# Side-chain swaps in an antibody Fv against acyl carrier protein

The target was acyl carrier protein from Pseudomonadota.

Target sequence: MEKHQIFSIVTENIKTVLPFLKDHKFNDSDRLVDLGANSVDRVEIVAMTLEDIALHLPLLETSSANNLGELVDFLHAKI

Starting Fv, with VH and VL each numbered sequentially: VH: EVQLLESGGGLVQPGGSLRLSCAASGFISRIPFTNWVRQAPGKGLEWVSSILAKIGLTYYADSVKGRFTISRDNSKNTLYLQMNSLRAEDTAVYYCAGYDSPTDEEVWGQGTTVTVSS VL: DIQMTQSPSSLSASVGDRVTITCRSSQRITKRVNWYQQKPGKAPKLLIFVADILQSGVPSRFRGSGSETDFTLTISGLQPEDSATYYCQQSFDIPFTFGGGTKVEIK

Folding the sequences together gives this model.
């Protein structure tokens, strides 16, 4: 699975959890906090993404990622 | 901690304009999603407008769309609401509010009163 | 727009009572409901977000529950300082609509 495929999965899950972002053009530098995600939203987005890519790891391991690009890089490295 | 304080309210005639300011005592950039909410005398709360300043998205209630403009200047630690073509039904206390996403804390100002009357 | 129908519009109860306020959305909104307390002349104060998570510093006698369309705020052991107007708000999608409010008075 390529990084751009993971990025697409992440952004679709963001729009599912936060419908008011449906028209936003996401980029690597976006941060979930800056997108208006609260702590529950962030957990839900990441959990949905882990399920979608069939990756079994604790959610806390993703907490070091500061933006979408870092999140995608981290998830890609764990596949 | 971020604290918010509104100003710029007052008495204005119908068709007039006002600009509300919401000054932050901390870093307003820590509150990515900032909002205006109003309350008409003796009435409930009504969402007016929101801004996600970092990503450049703004949202408006249908009742104010085209007349009000929300903006935020992070370098000045200030949220603004430019209100044009004011109507009697815009009479309310206007609150600014923000959600501190790292802590899930919501911060509200004390409100500023706008009265639209002849 | 998502309508939030709140009931009752007012209630009167004694100190120590359990009171229940309900809020129904016109569509499914997952658990994305906030509950606010507002005292006269003051800004609203967030009590509960995501239907059932207490905000820091909120007394444990406040409890939220529900999902999708039906939501409840419960105050167990009503105190004199709980005299206020309570609002629900959906936080799912714009416009972020509020319920009509419930005024709680102490007998």
């Amino acid at each position: 699975m390529e990084k751009h495929q993971i990025f697409s999965i992440v952004t679709e899950n963001i729009k599912t959890v936060l419908p008011f972002l449906k028209d936003h053009k996401f980029n690597d530098s976006d941060r979930l906090v800056d997108l208006g995600a609260n702590s529950v939203d962030r957990v839900e987005i990441v959990a949905m993404t882990l399920e979608d890519i069939a990756l079994h790891l604790p959610l806390l391991e993703t907490s070091s990622a500061n933006n979408l690009g870092e999140l995608v890089d981290f998830l890609h490295a764990k596949i | 901690e971020v604290q918010l304080l509104e100003s710029g309210g007052g008495l204005v005639q119908p068709g007039g304009s006002l600009r509300l300011s919401c000054a932050a005592s901390g870093f307003i950039s820590r509150i990515p999603f900032t909002n205006w909410v109003r309350q008409a005398p003796g009435k409930g709360l009504e969402w007016v407008s929101s801004i996600l300043a970092k990503i450049g998205l703004t949202y408006y209630a249908d009742s104010v769309k085209g007349r009000f403009t929300i903006s935020r200047d992070n370098s000045k630690n200030t949220l603004y609401l430019q209100m044009n073509s004011l109507r009697a039904e815009d009479t309310a206390v206007y609150y600014c509010a923000g959600y501190d996403s790292p802590t899930d804390e919501e911060v509200w100002g004390q409100g500023t009163t706008v009265t639209v009357s002849s | 727009d998502i309508q939030m129908t709140q009931s009752p519009s007012s209630l009167s109860a004694s100190v120590g009572d359990r009171v229940t306020i309900t809020c129904r959305s016109s569509q499914r909104i997952t658990k994305r409901v906030n509950w606010y307390q507002q005292k006269p002349g003051k800004a609203p104060k967030l009590l509960i977000f995501v239907a059932d998570i207490l905000q820091s510093g909120v007394p444990s006698r406040f409890r939220g529950s529900g999902s999708e369309t039906d939501f409840t705020l419960t105050i167990s052991g009503l105190q004199p300082e709980d005299s206020a107007t309570y609002y629900c708000q959906q936080s799912f999608d714009i416009p972020f609509t509020f319920g009509g409010g419930t005024k709680v008075e102490i007998k």

All structures and binding outcomes were predicted by computation, and none was measured experimentally.

## 1. VH Leu52 and VL Arg32

Swapping VH leucine 52 to aspartate and VL arginine 32 to histidine gave a variant that scored far below the starting design. Leu52 had packed against target Phe20 and Leu35, while Arg32 had formed salt bridges with target Asp41 and Glu44. The variant could not be placed reliably on the target. Burying a charge and losing salt bridges were both plausible costs, but could not be separated.

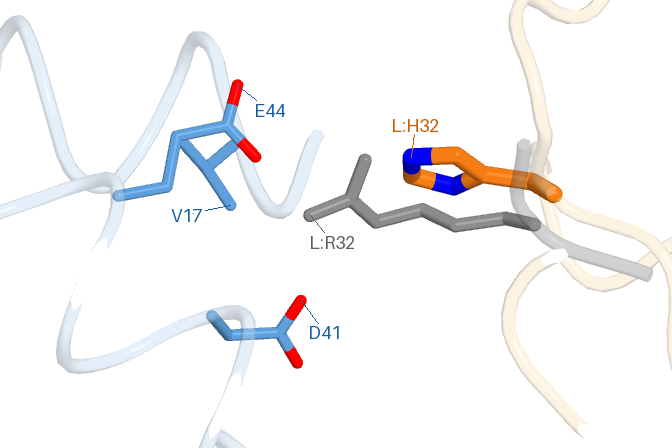
VL arginine 32 to histidine, overlaid on the earlier pose, with the old side chain gray, the new one orange and target Val17, Asp41 and Glu44 blue. Throughout, dashed lines are the polar contacts of just the one model drawn; the text counts only contacts that most of the models share.

## 2. VL Arg32

The swap of VL arginine 32 to lysine scored above the starting design and became the current lead. Lysine kept the salt bridge to target Asp41, gave up the one to Glu44 and added a hydrogen bond to the Val17 backbone. Its more compact charged group may have fitted better between Val17 and Asp41.

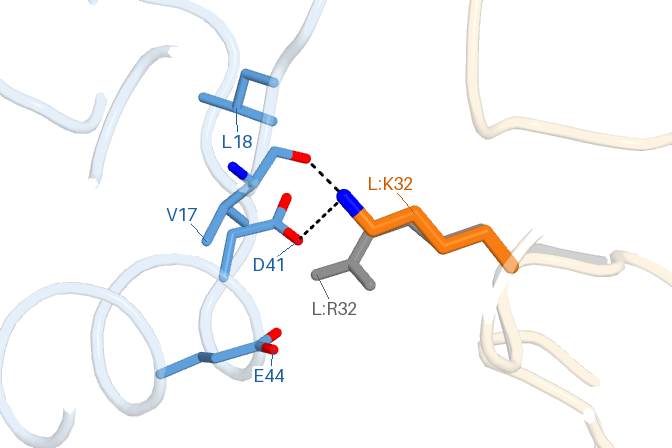
VL arginine 32 to lysine, beside target Val17, Leu18, Asp41 and Glu44.

## 3. VL Lys32

Changing VL lysine 32 to tyrosine was expected to give a far weaker binder than the current lead. The Fv adopted a different pose, in which tyrosine lay against target Val33, Gly36, Ala37 and Asn38 and hydrogen-bonded to the Val33 and Ala37 backbones. These contacts apparently could not replace lysine's salt bridge to target Asp41 and hydrogen bond to Val17.

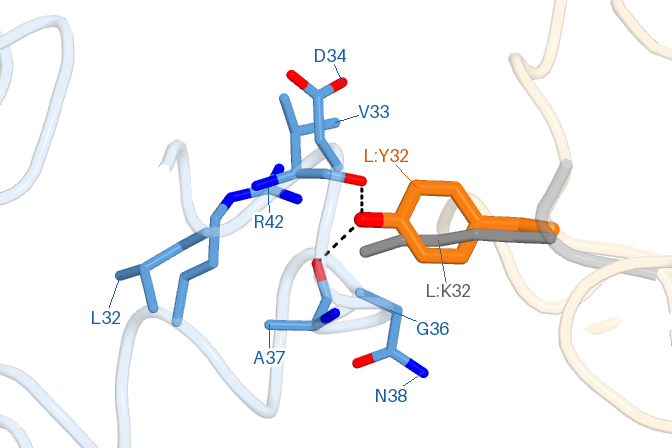
VL lysine 32 to tyrosine, with the old binder overlaid on the new pose, near target Val33, Gly36, Ala37 and Asn38.

## 4. VH Pro32

The variant carrying VH proline 32 to arginine scored below the current lead. Arginine retained proline's packing against target Val33 and Asp34 and added a salt bridge to Asp34, but also approached target Arg31. That repulsion may have outweighed the new bridge, even though VH Lys54 was no longer near Arg31.

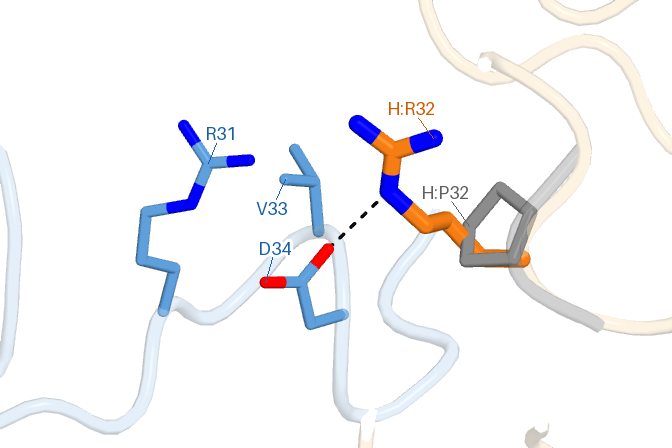
VH proline 32 to arginine, beside target Arg31, Val33 and Asp34.

## 5. VH Pro32 and Phe33

Together, VH proline 32 to histidine and VH phenylalanine 33 to leucine were expected to make a weaker binder. Histidine met target Val33 and Asp34 as proline had, whereas leucine did not sustain phenylalanine's contact with target Phe20. Lost aromatic packing was a likely cause, although neither swap was tested alone.

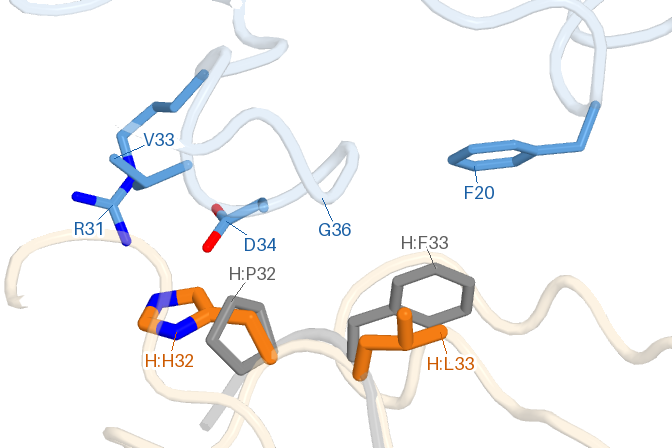
VH proline 32 to histidine and phenylalanine 33 to leucine, near target Phe20, Val33 and Asp34.

## 6. VH Tyr99

Swapping VH tyrosine 99 to leucine scored above the current lead, and the change was carried forward. Tyrosine had rested against target Asn38, which leucine only grazed. Elsewhere, VH Pro32 lost contact with target Asp34, and VH Lys54 no longer lay near target Arg31. Relief of that repulsion may have helped, but the local contacts did not explain the gain.

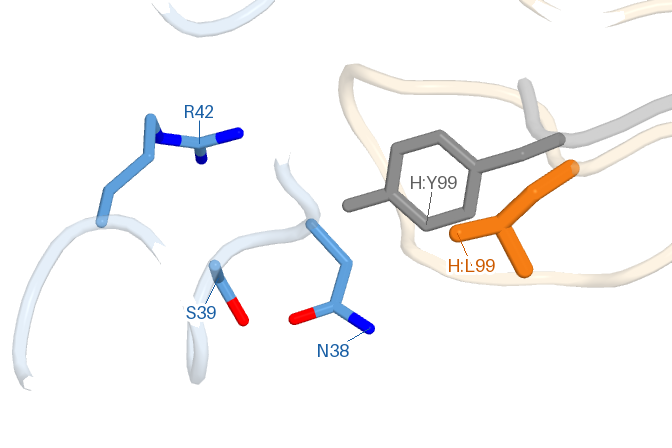
VH tyrosine 99 to leucine, beside target Asn38, Ser39 and Arg42.

## 7. VH Leu57

A weaker binder was expected from VH leucine 57 to tyrosine. Both side chains packed against target His24, and tyrosine also formed a hydrogen bond to it. The contacts left the decline unexplained, and showed that an extra hydrogen bond did not guarantee a better prediction.

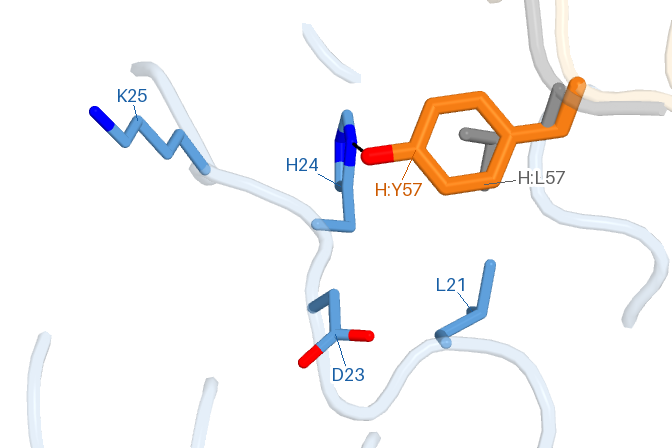
VH leucine 57 to tyrosine, near target Leu21, Asp23, His24 and Lys25.

## 8. VH Leu57 and Tyr59

This trial paired VH leucine 57 to proline with VH tyrosine 59 to serine and scored far below the current lead. Leu57 had contacted target His24, while Tyr59 had packed against target Phe20 and hydrogen-bonded to its backbone. Neither replacement held a lasting contact. Losing the grip on this target loop probably outweighed a hydrogen bond gained between VH Asp104 and the target Ser39 backbone.

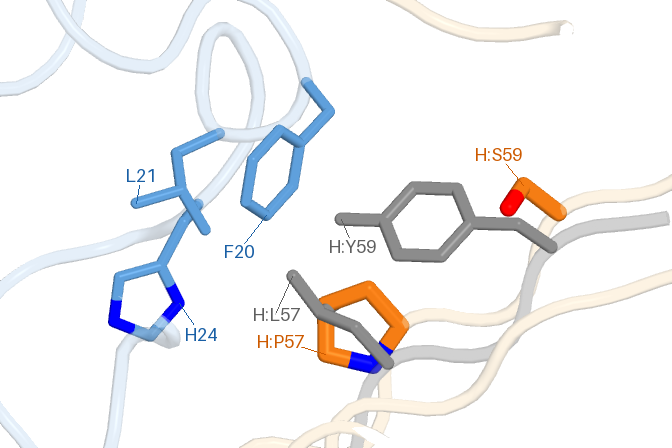
VH leucine 57 to proline and tyrosine 59 to serine, near target Phe20, Leu21 and His24.

## 9. VH Phe33 and Leu52

Combining VH phenylalanine 33 to glycine with VH leucine 52 to threonine was expected to yield a weaker binder. Both original residues had packed against target Phe20, and Leu52 also against Leu35. In the variant's altered pose, glycine had no persistent partner and threonine hydrogen-bonded to target Glu44. Removing both hydrophobic side chains may have destabilized the original arrangement.

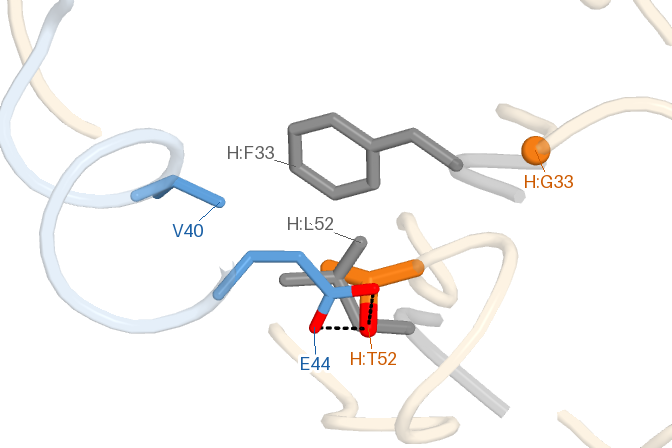
VH phenylalanine 33 to glycine and leucine 52 to threonine, with the old binder overlaid on the new pose, near target Val40 and Glu44.

## 10. VH Ser101 and VL Ile94

With VH serine 101 to alanine and VL isoleucine 94 to valine, the design scored above the current lead and replaced it. Serine had brushed target Val33 and Arg42, while alanine brushed only Val33. Valine preserved isoleucine's packing against target Phe20. These small differences did not account for the gain, and neither swap could be credited alone.

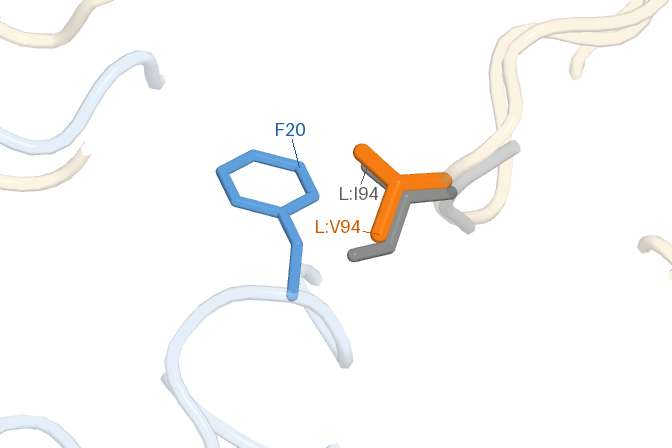
VL isoleucine 94 to valine, beside target Phe20.

## 11. VH Lys54

The swap of VH lysine 54 to tyrosine scored below the current lead. Tyrosine lay against target Asp34 as lysine had, but VH Phe33 lost its contact with target Phe20. VH Arg30 gained a salt bridge to target Asp34 while nearing the like-charged target Arg31. The cost may therefore have arisen from shifts around the swapped residue.

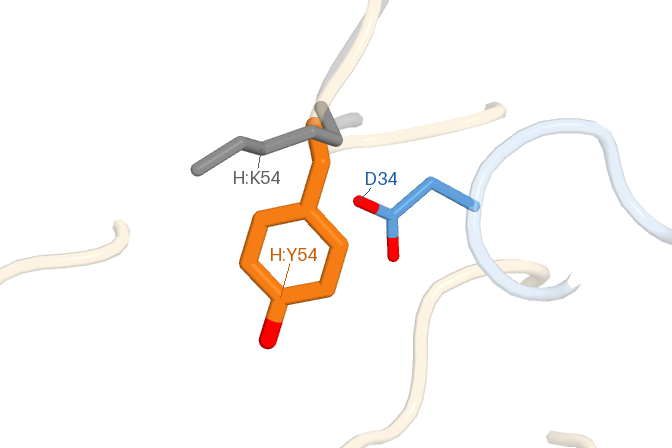
VH lysine 54 to tyrosine, beside target Asp34.

## 12. VL Phe49

A framework swap, VL phenylalanine 49 to tyrosine, scored about level with the current lead and was not kept. Phenylalanine had lightly touched target Asn38 and Val40, and tyrosine skimmed only Asn38. The position seemed too peripheral for an added hydroxyl to matter.

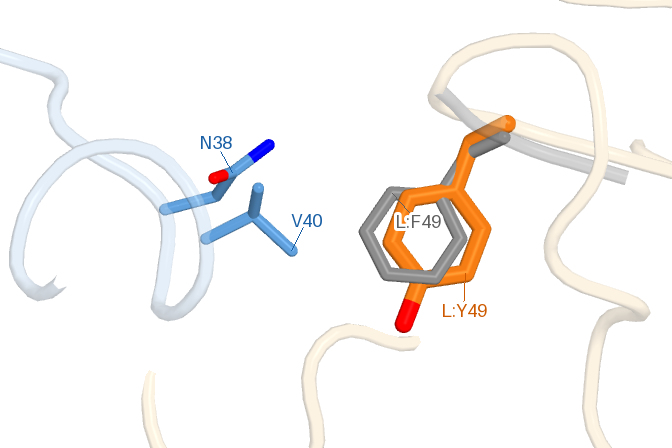
VL phenylalanine 49 to tyrosine, near target Asn38 and Val40.

## 13. VH Phe33

Changing VH phenylalanine 33 to asparagine was expected to produce a weaker binder. The small polar side chain did not maintain the packing against target Phe20, and VH Lys54 again came near target Arg31. This single swap supported a need for aromatic bulk here, consistent with the paired trials that had introduced leucine and glycine.

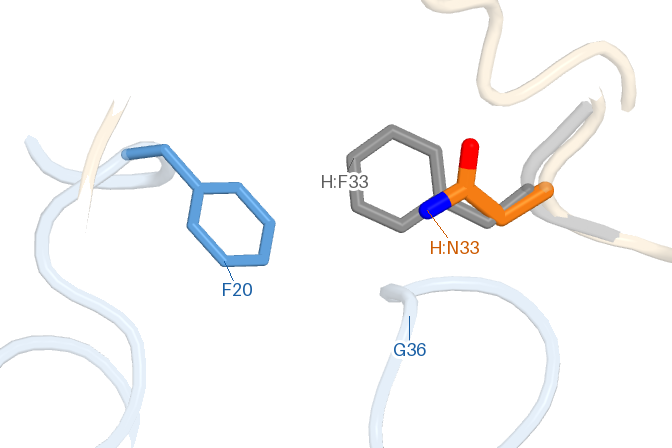
VH phenylalanine 33 to asparagine, near target Phe20 and Gly36.

## 14. VH Pro32

After VH proline 32 to alanine, the design scored about the same, and the current lead was retained. Proline's packing against target Val33 gave way to glancing contacts with Val33 and Asp34, suggesting that the ring was dispensable. VH Lys54 also neared target Arg31, so that proximity alone was apparently not decisive.

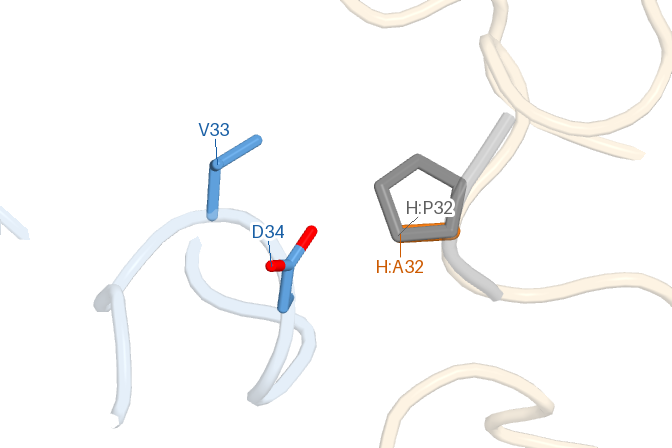
VH proline 32 to alanine, beside target Val33 and Asp34.

## 15. VH Leu52

The variant with VH leucine 52 to arginine scored far below the current lead. Arginine still contacted target Phe20 and Leu35 and added a hydrogen bond to the Leu35 backbone. However, target Phe20 lost its packing with VH Phe33 and its backbone hydrogen bond with VL Asp93, and target Leu35 lost contact with VH Ile55. The long, charged side chain probably disrupted this hydrophobic cluster.

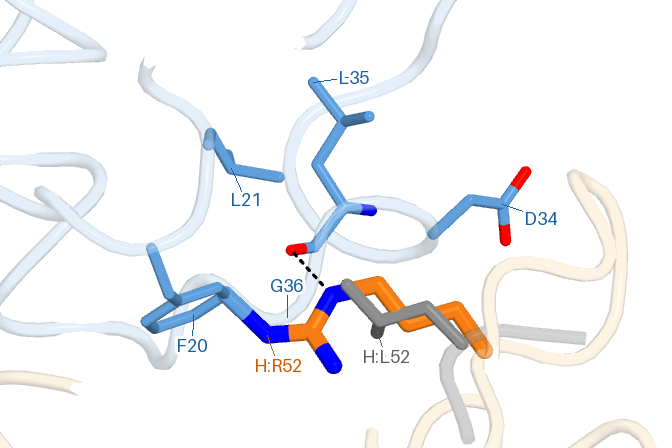
VH leucine 52 to arginine, near target Phe20, Leu21, Asp34 and Leu35.

## Final design and predicted preferences

The best design came from trial 10 and scored far above the start. It carried VL arginine 32 to lysine, VH tyrosine 99 to leucine, VH serine 101 to alanine and VL isoleucine 94 to valine, and its interface was modelled with confidence.

Final Fv: VH: EVQLLESGGGLVQPGGSLRLSCAASGFISRIPFTNWVRQAPGKGLEWVSSILAKIGLTYYADSVKGRFTISRDNSKNTLYLQMNSLRAEDTAVYYCAGLDAPTDEEVWGQGTTVTVSS VL: DIQMTQSPSSLSASVGDRVTITCRSSQRITKKVNWYQQKPGKAPKLLIFVADILQSGVPSRFRGSGSETDFTLTISGLQPEDSATYYCQQSFDVPFTFGGGTKVEIK

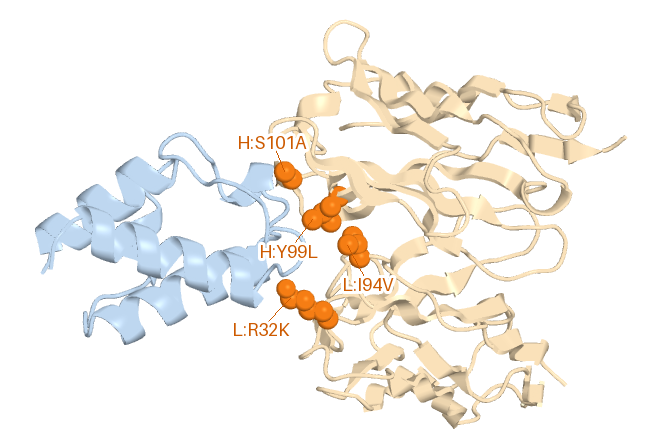
The final complex, with the target pale blue, the binder pale orange and side chains that differ from the start as orange spheres.

The predictions favored a hydrophobic enclosure for target Phe20, formed by VH Phe33, Leu52 and Tyr59 with VL Val94 and Phe96. VH Tyr59 and VL Asp93 also hydrogen-bonded to its backbone. Alongside, VL Phe92 covered target Pro19, VH Ile55 and Leu57 met target His24, and VH Leu52 and Ile55 met target Leu35. Among the residues tried, aromatics fared best at VH 33 and 59, and leucine at VH 52 and 57, although position 59 was changed only in a pair.

Beyond that cluster, the predictions favored lysine at VL 32 facing target Asp41, leucine over tyrosine at VH 99 beside target Asn38, and lysine over tyrosine at VH 54. Compact proline or alanine suited VH 32. They disfavored smaller side chains at VH 33, charge at VH 52 and arginine at VH 32 near target Arg31, as well as new polar contacts gained at the expense of packing around target Phe20.